# Antibody Fv substitutions against a DUF6514 family protein

The target is a DUF6514 family protein from *Pygmaiobacter massiliensis*.

Target sequence: MPLMQGTVVKQQKILSNQKQLEYLLLSCPYLDKQSYSVEVVSEKDGHRQFAIIEQVTCCSEKAYAYFDSLVSAAVRPETLHEMLYELIAQ

Starting Fv, with heavy (HC) and light (LC) chains each numbered sequentially: VH: QVQLKESGPGLVAPSQSLSITCTVSGFSLTEYIVHWVRQPPGKGLEWLGMMALRDLAFYNSALKSRLSISKDNSKSQVFLKMNSLQTDDTAMYYCASLDVFDKDDMDYWGQGTSVTVSS VL: DIVMTQSPSSLAMSVGQKVTMNCKSSQSLVLPLTGKNALAWYQQKPGQSPKLLIYFASIRASGVPDRFIGSGSGTDFTLTISSVEAEDLADYFCQQSRRFRQTFGGGTKVEIK

Computed backbone of the complex, before any changes:
């Protein structure tokens, strides 16, 4: 069960039959500003996996751009870490 | 029935551009990611790039400056364009796809289209 | 990029013999969340398109015979054909999908005597 901290500021889903990918962009207080985290949840044939990467960036523009790229590429929980860091490194 | 078919020019002169169309059926480009792979005669497979579900593409690092991948969801077509062709771009060009929910490896392949770069 | 290295480049075996081929990656292919390895094997018979045989290092794709066995973890992977048949004449390629930018090994050509 995923543990979420902060406020969901963007959410998107990809659906096909009995399969689902759900993407959450979270904003959390961090010192005197906001930090952004990304969560991906998959559900397939009654099986649920999730991954979260906390404190990805404090820049909202970058956070939304990374989020949109992950959704566009249908990134799954098990590849989130590697693929998010590939996006960050350009 | 998932199917992919490549259509290309066959013969292209050096320094010109290559355009190949991958036409897909049996699935929606909103649900399946499409990759481009080439194979020079007698050699191995080289990944060229992928077209994501939305307007996002990734490219082979060595070829990035010469490649463009795009798609038209309504026509069920994915397009590969390569500029500044040289004779070593001679290869069989494949499109391949996968369902995005299980893995990132290519389940479905087209028959390929042969491209020869020769003067 | 992640470099994939295959060995041997070619081999020839008689029907019924065991075939072993190797694939090494320049970086770990382990996916930490699940412990799976983002490593696939493809078979390409003469004149044909590649066909997915194995994914996640050890899972056979649908319709792939039991004689095809994938193993290994991290950076070292093996494809084994436990008792080779005449129809297994093909080139075999490993491929990593740990990153968006995928890469293939150079291939192993299997010939049947």
């Amino acid at each position: 069960m995923p543990l979420m901290q902060g406020t969901v500021v963007k959410q998107q889903k990809i659906l096909s039959n009995q399969k689902q990918l759900e993407y959450l962009l979270l904003s959390c207080p961090y010192l005197d500003k906001q930090s952004y985290s990304v969560e991906v949840v998959s559900e397939k044939d009654g099986h649920r996996q999730f991954a979260i990467i906390e404190q990805v960036t404090c820049c909202s523009e970058k956070a939304y751009a990374y989020f949109d790229s992950l959704v566009s590429a249908a990134v799954r929980p098990e590849t989130l870490h590697e693929m998010l860091y590939e996006l960050i490194a350009q | 029935q998932v199917q992919l078919k490549e259509s290309g020019p066959g013969l292209v002169a050096p320094s010109q551009s290559l355009s190949i169309t991958c036409t897909v059926s049996g699935f929606s480009l909103t649900e399946y990611i499409v990759h481009w792979v080439r194979q020079p005669p007698g050699k191995g497979l080289e990944w060229l790039g992928m077209m994501a579900l939305r307007d996002l593409a990734f490219y082979n690092s060595a070829l990035k400056s010469r490649l463009s991948i795009s798609k038209d969801n309504s026509k069920s077509q994915v397009f590969l364009k390569m500029n500044s062709l040289q004779t070593d771009d001679t290869a069989m060009y494949y499109c391949a796809s996968l369902d995005v929910f299980d893995k990132d490896d290519m389940d479905y392949w087209g028959q390929g289209t042969s491209v020869t770069v020769s003067s | 990029d992640i470099v994939m290295t295959q060995s041997p480049s070619s081999l020839a075996m008689s029907v019924g013999q065991k075939v072993t081929m190797n694939c090494k990656s320049s970086q770990s292919l382990v996916l930490p969340l699940t412990g799976k390895n983002a490593l696939a094997w493809y078979q390409q018979k003469p004149g044909q398109s590649p066909k997915l045989l194995i994914y996640f290092a050890s899972i056979r794709a649908s319709g792939v015979p039991d004689r095809f066995i994938g193993s290994g973890s991290g950076t070292d992977f093996t494809l084994t054909i436990s008792s080779v048949e005449a129809e297994d004449l093909a080139d075999y390629f490993c491929q990593q999908s740990r990153r968006f930018r995928q890469t293939f090994g150079g291939g192993t050509k299997v010939e049947i005597k």

All structures and binding effects described here were predicted by computer, and none was measured.

## Round 1: HC Phe101Met

HC Phe101, in CDR-H3, lay against target Ile14, Ser16, Lys19, Gln20 and Leu21. With methionine there, predicted affinity was far lower. The complex could not be modelled reliably, but a flexible chain is plausibly a poor replacement for a broad ring on these strand residues.

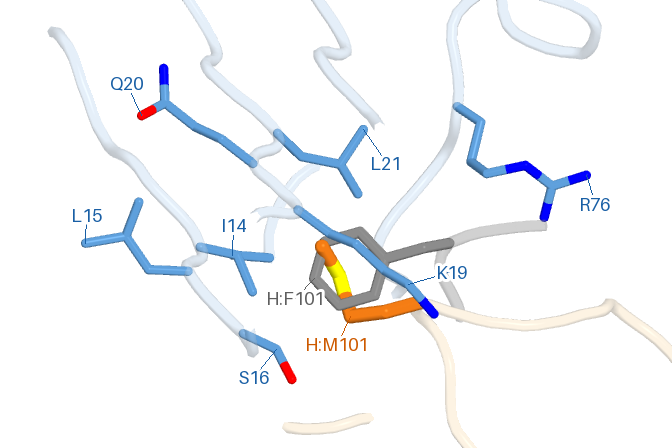
HC Phe101Met is shown near target Ile14, Lys19 and Leu21, with the old side chain gray, the new one orange and target residues blue. Throughout, dashed lines are the polar contacts of just the one model drawn; some don't hold up in repeat predictions, and the text doesn't count them.

## Round 2: LC Arg101Ser

In CDR-L3, LC Arg101 held target Glu86 through a salt bridge and a backbone hydrogen bond. Serine was predicted to be deleterious. Its binding geometry was uncertain, although a short, neutral side chain cannot supply that salt bridge.

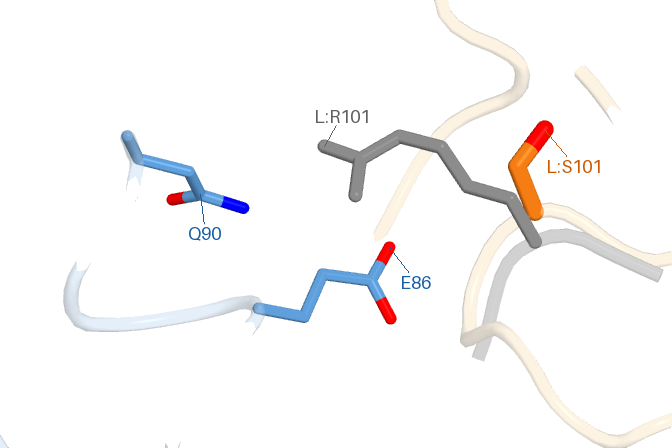
LC Arg101Ser is shown with target Glu86 and Gln90.

## Round 3: LC Phe100Tyr

Neighbouring LC Phe100 touched target Ala73, Val75, Met83, Glu86 and Leu87, and shared a backbone hydrogen bond with Glu86. The tyrosine variant ranked far worse. No dependable structure emerged; the added hydroxyl may be awkward in this largely nonpolar patch.

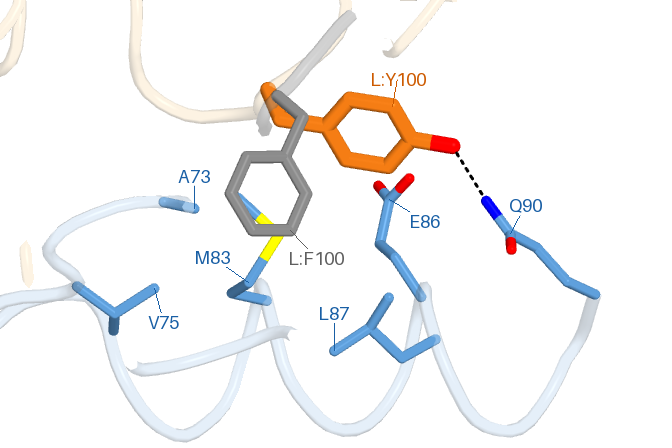
LC Phe100Tyr is shown among target Ala73, Val75, Met83, Glu86 and Leu87.

## Round 4: LC Pro32Leu

LC Pro32, in CDR-L1, only grazed target Glu82. Leucine was expected to enhance affinity, and this design became the baseline.

LC Leu32 rested against target His81 and formed a backbone hydrogen bond with Glu82. LC Leu31 also reached target Glu82 and LC Arg101 hydrogen-bonded to target Gln90, while HC Arg54 lost its backbone bond to target Ser72. Replacing proline frees a backbone NH and relaxes the loop, which probably helped it settle against this helix.

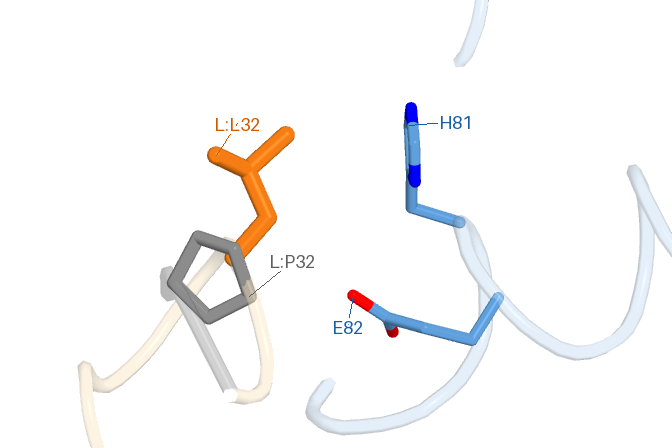
LC Pro32Leu is shown beside target His81 and Glu82.

## Round 5: HC Asp102Gly + LC Phe100Ser

HC Asp102 formed a salt bridge with target Lys19, while LC Phe100 covered the patch around target Met83 and Leu87. Together, the substitutions were expected to reduce affinity sharply. The variant could not be placed with confidence. Losing either the charge or the hydrophobic bulk could be responsible.

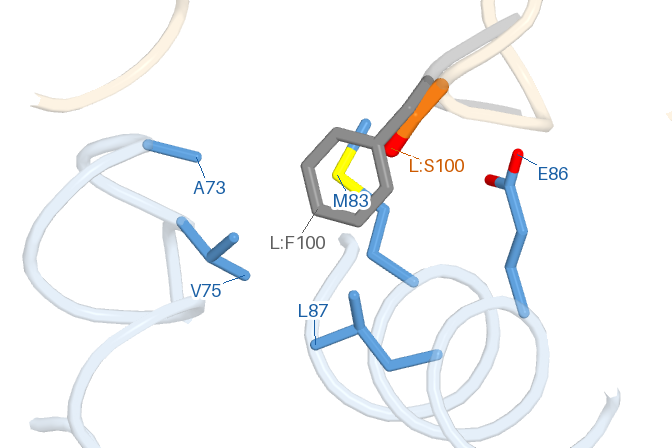
LC Phe100Ser, laid onto the earlier design's pose, is shown with target Val75, Met83 and Leu87.

## Round 6: LC Leu31Asn

LC Leu31 leaned on target Thr79 and Glu82. Asparagine ranked far worse and gave no trustworthy pose. The two side chains are similar in size, so leucine's nonpolar surface probably matters here.

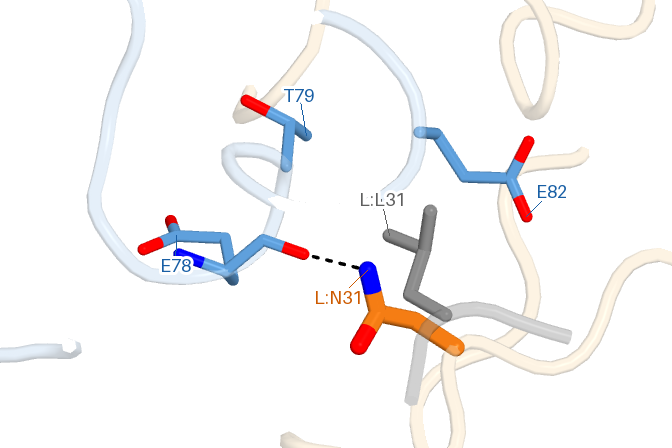
LC Leu31Asn is shown near target Glu78, Thr79 and Glu82.

## Round 7: HC Leu56Ile

In CDR-H2, HC Leu56 contacted Ser69 and Ser72 on a target helix. Predicted affinity was lower with isoleucine, which kept Ser72 but lost Ser69. Branching closer to the backbone seems to fit this surface less well, even at equal size.

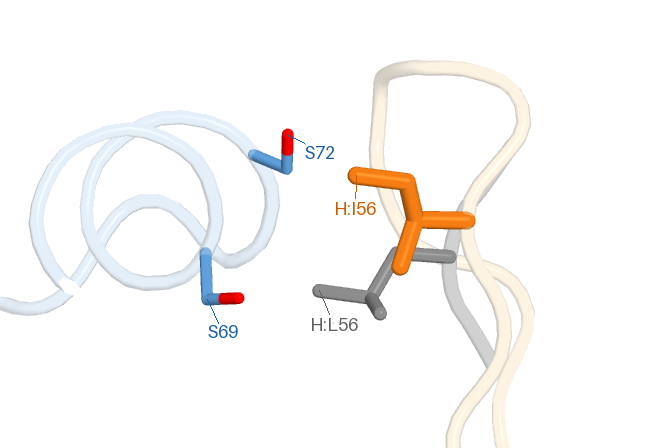
HC Leu56Ile is shown against target Ser69 and Ser72.

## Round 8: LC Arg101Phe

In the baseline, LC Arg101 bonded to both target Glu86 and Gln90. Phenylalanine was predicted to be deleterious. The backbone bond to Glu86 survived, but the salt bridge and the Gln90 hydrogen bond disappeared. HC Phe58 also left target Leu87 and, along with HC Met50, met target Ala73. That new packing apparently could not replace the lost interactions.

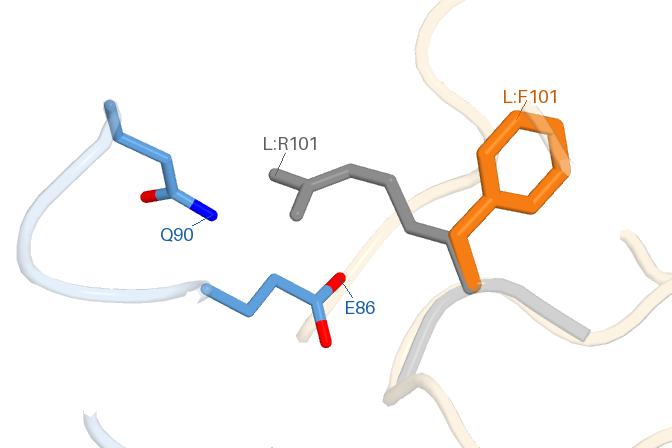
LC Arg101Phe is shown with target Glu86 and Gln90.

## Round 9: LC Arg101Gln

The same arginine, paired with target Glu86 and Gln90, was changed to glutamine. This variant ranked worse than the baseline. LC Gln101 made only marginal contact with Glu86, and backbone bonds from HC Phe101 to target Lys44 and from HC Lys103 to target Arg76 were lost. Polarity alone appeared insufficient here.

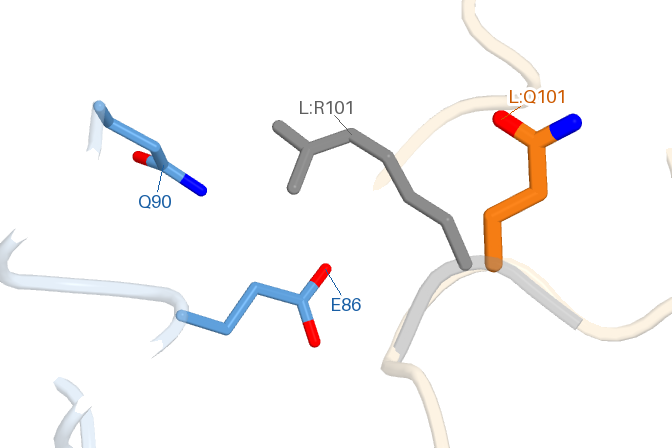
LC Arg101Gln is shown near target Glu86 and Gln90.

## Round 10: HC Arg54His + LC Leu31Tyr

HC Arg54 hydrogen-bonded to target Gln12 and touched Ser72; LC Leu31 sat against target Thr79 and Glu82. Predicted affinity for the double variant was far lower.

Histidine retained Ser72 but not the Gln12 bond, perhaps for lack of reach. Tyrosine kept both of leucine's partners, yet adjacent LC Leu32 lost target His81, suggesting a displaced loop. Neither substitution was isolated, so the blame could not be divided.

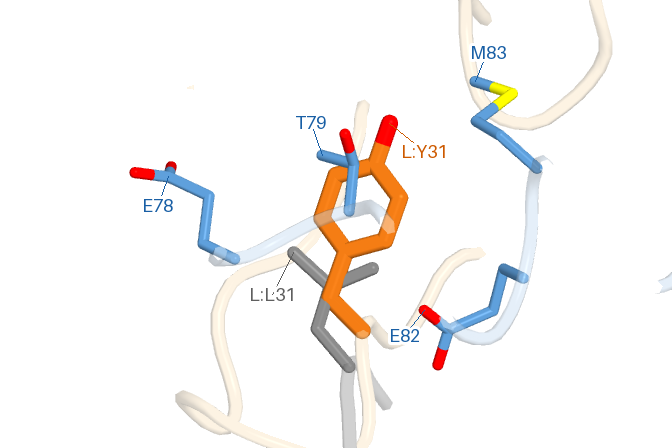
LC Leu31Tyr is shown with target Glu78, Thr79, Glu82 and Met83.

## Round 11: HC Phe101Val

HC Phe101 spanned the target strand patch from Ile14 to Leu21 and had a backbone bond with target Lys44. Valine was expected to reduce affinity.

It kept target Lys19, Gln20 and Leu21 and bonded through the backbone to Arg76, but lost Ile14, Ser16 and Lys44. Other contacts shifted, including a new salt bridge from HC Arg54 to target Asp68. As with methionine, the ring's coverage was probably missed.

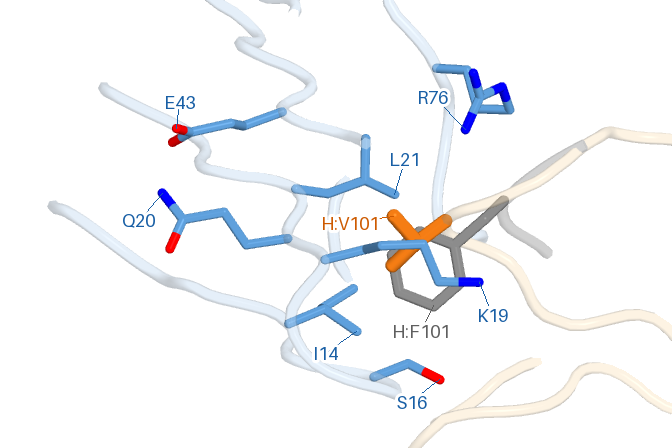
HC Phe101Val is shown with target Ile14, Ser16, Lys19, Gln20, Leu21 and Arg76.

## Round 12: LC Arg98Asn + LC Phe100Tyr

LC Arg98 formed a salt bridge with target Glu82, and LC Phe100 occupied the nonpolar patch by target Met83. The combination ranked worse.

Asparagine merely brushed target Glu82 and Met83, whereas tyrosine kept all of phenylalanine's contacts. The missing salt bridge is a plausible cost, but tyrosine had ranked far worse alone on the starting design. The contacts did not explain why this pair suffered less.

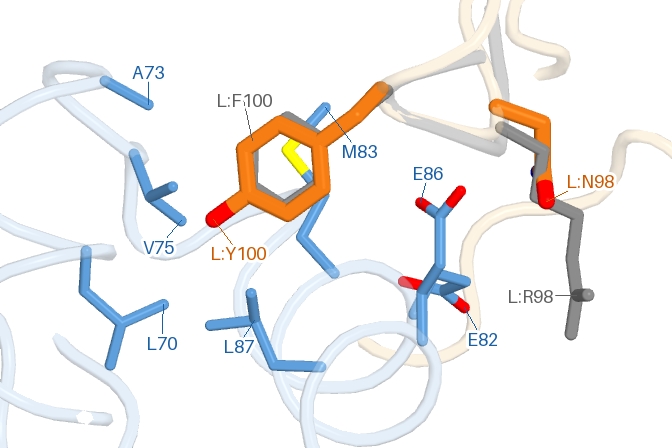
LC Arg98Asn + LC Phe100Tyr is shown with target Val75, Glu82, Met83, Glu86 and Leu87.

## Round 13: HC Leu56Asn + LC Leu31Lys

HC Leu56 met target Ser69 and Ser72, and LC Leu31 met target Thr79 and Glu82. Replacing both was predicted to be strongly deleterious, and the binding mode was left unresolved. Losing either nonpolar contact could have contributed, and any attraction between lysine and the nearby target glutamates was apparently not enough.

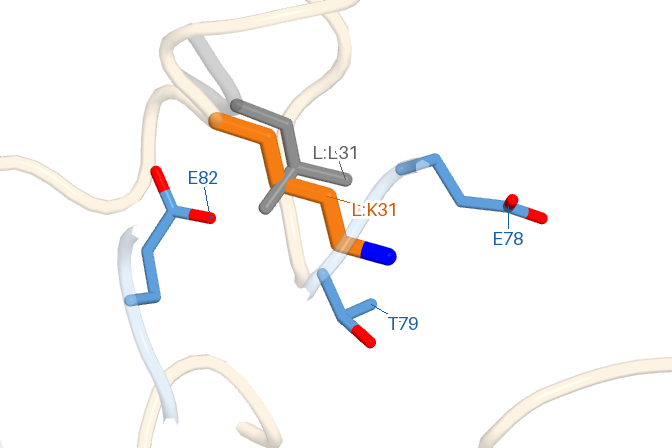
LC Leu31Lys is shown near target Glu78, Thr79 and Glu82.

## Round 14: HC Met106Pro + LC Phe100Leu

HC Met106, in CDR-H3, had no consistent target contact, while LC Phe100 reached from target Ala73 and Val75 to Met83, Glu86 and Leu87. Predicted affinity was higher with the pair, and both were carried into the baseline.

Proline likewise made no stable contact. Leucine gave up Ala73 and Val75 but kept the rest, including the backbone bond to Glu86. HC Met50 now touched target Ala73 and LC Phe56 touched target Glu78, although the HC backbone bonds to target Lys44 and Arg76 were lost. Leucine may fit more comfortably, or proline may stiffen CDR-H3; neither can be credited alone.

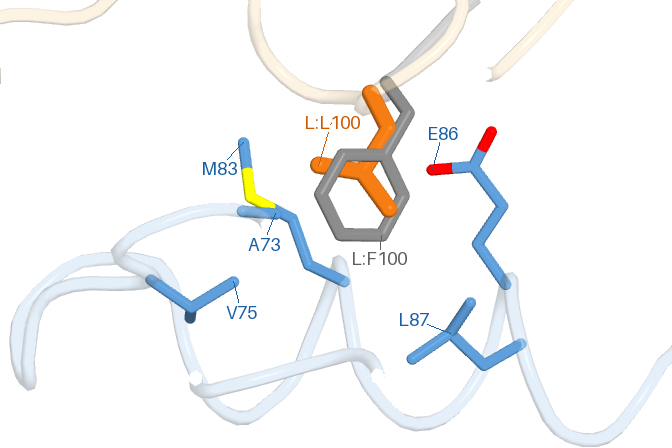
LC Phe100Leu is shown among target Ala73, Val75, Met83, Glu86 and Leu87.

## Round 15: LC Arg101Ser

Serine was tried again on the new baseline, where LC Arg101 still bonded to target Glu86 and Gln90. This time it ranked far worse. Serine scarcely reached Glu86, LC Leu100 lost target Leu87, and LC Phe56 lost target Glu78. Despite some new HC bonds, the result suggested that arginine also helps seat the neighbouring residues.

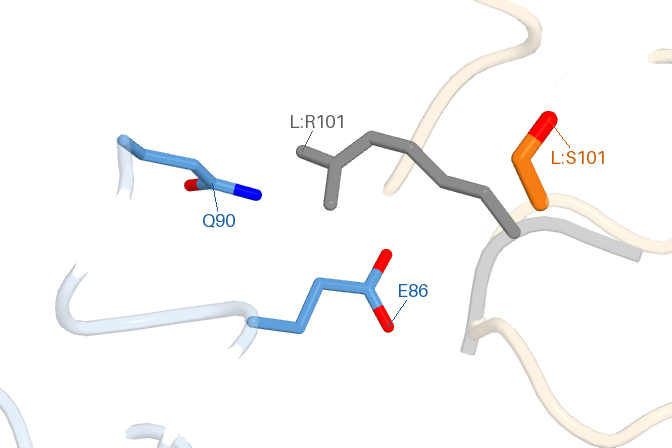
LC Arg101Ser is shown beside target Glu86 and Gln90.

## Round 16: HC Ala52Gly

HC Ala52, in CDR-H2, rested on target Ser72. Glycine was predicted to be beneficial and joined the baseline.

Glycine itself made little contact, but HC Arg54 and HC Leu56 both gained backbone hydrogen bonds with target Ser72, and HC Leu56 reached target Asp68. Removing the methyl group probably gave the loop room or flexibility to close onto the helix.

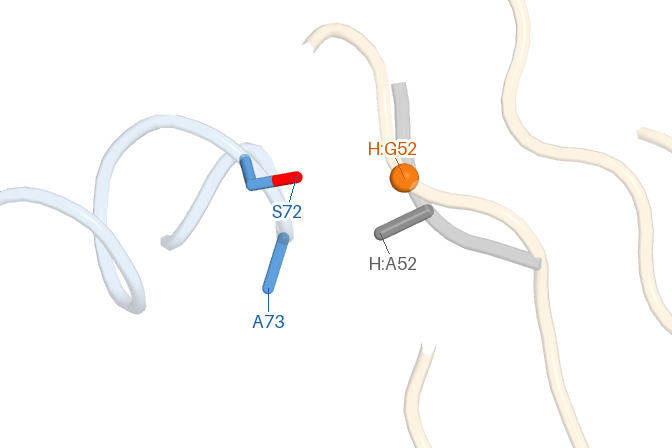
HC Ala52Gly is shown next to target Ser72 and Ala73.

## Round 17: LC Arg101Lys

LC Arg101 still had its salt bridge and backbone bond with target Glu86. Lysine, which preserves the charge, was expected to reduce affinity greatly.

It made only slight contact with Glu86. Elsewhere, HC Arg54 left target Ser72 and came near the like-charged target Lys10, and LC Lys36 lost its salt bridge with target Glu78. Arginine's longer reach and flat guanidinium group, which can donate several hydrogen bonds, seem to matter beyond charge alone.

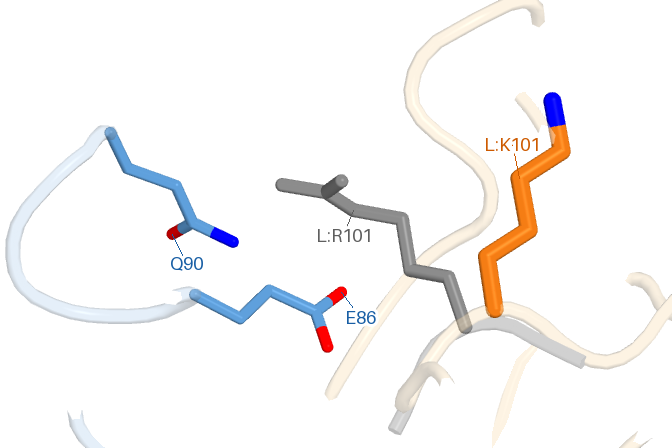
LC Arg101Lys is shown with target Glu86 and Gln90.

## The final design

The best design came from round 16 and carried HC Ala52Gly + HC Met106Pro + LC Pro32Leu + LC Phe100Leu. It ranked far better than the start, and its interface was predicted with confidence.

Final sequence: VH: QVQLKESGPGLVAPSQSLSITCTVSGFSLTEYIVHWVRQPPGKGLEWLGMMGLRDLAFYNSALKSRLSISKDNSKSQVFLKMNSLQTDDTAMYYCASLDVFDKDDPDYWGQGTSVTVSS VL: DIVMTQSPSSLAMSVGQKVTMNCKSSQSLVLLLTGKNALAWYQQKPGQSPKLLIYFASIRASGVPDRFIGSGSGTDFTLTISSVEAEDLADYFCQQSRRLRQTFGGGTKVEIK

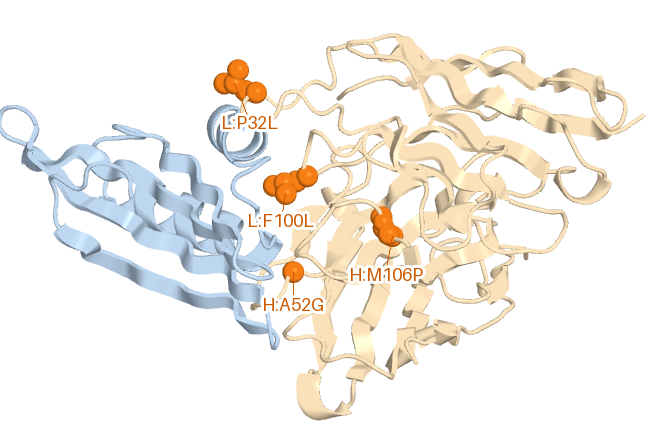
The whole final complex is shown with the target pale blue, the binder pale orange and side chains that differ from the start as orange spheres.

## What this target wants from a binder

Along the target helix bearing Glu82 and Glu86, the predictions favor arginine at LC 101, where serine, phenylalanine, glutamine and even lysine ranked worse. LC Arg98 also looks worth keeping, though it was changed only in a pair. LC 100 suits a nonpolar residue against target Met83 and Leu87: phenylalanine, or leucine as tested alongside HC Pro106. Leucines are favored at LC 31 and 32, against target Thr79, His81 and Glu82.

On the target strands, the predictions favor phenylalanine at HC 101. Around it, HC Asp99, Asp102 and Asp104 formed modelled salt bridges with the basic patch of target Lys19, Lys44 and Arg76, though none was tested alone. Around target Ser72, they favor glycine at HC 52 and leucine at HC 56, with HC Arg54 reaching target Gln12.

The predictions argue against making the hydrophobic contact positions polar, replacing the HC 101 ring with methionine or valine, and assuming that conservative substitutions are safe.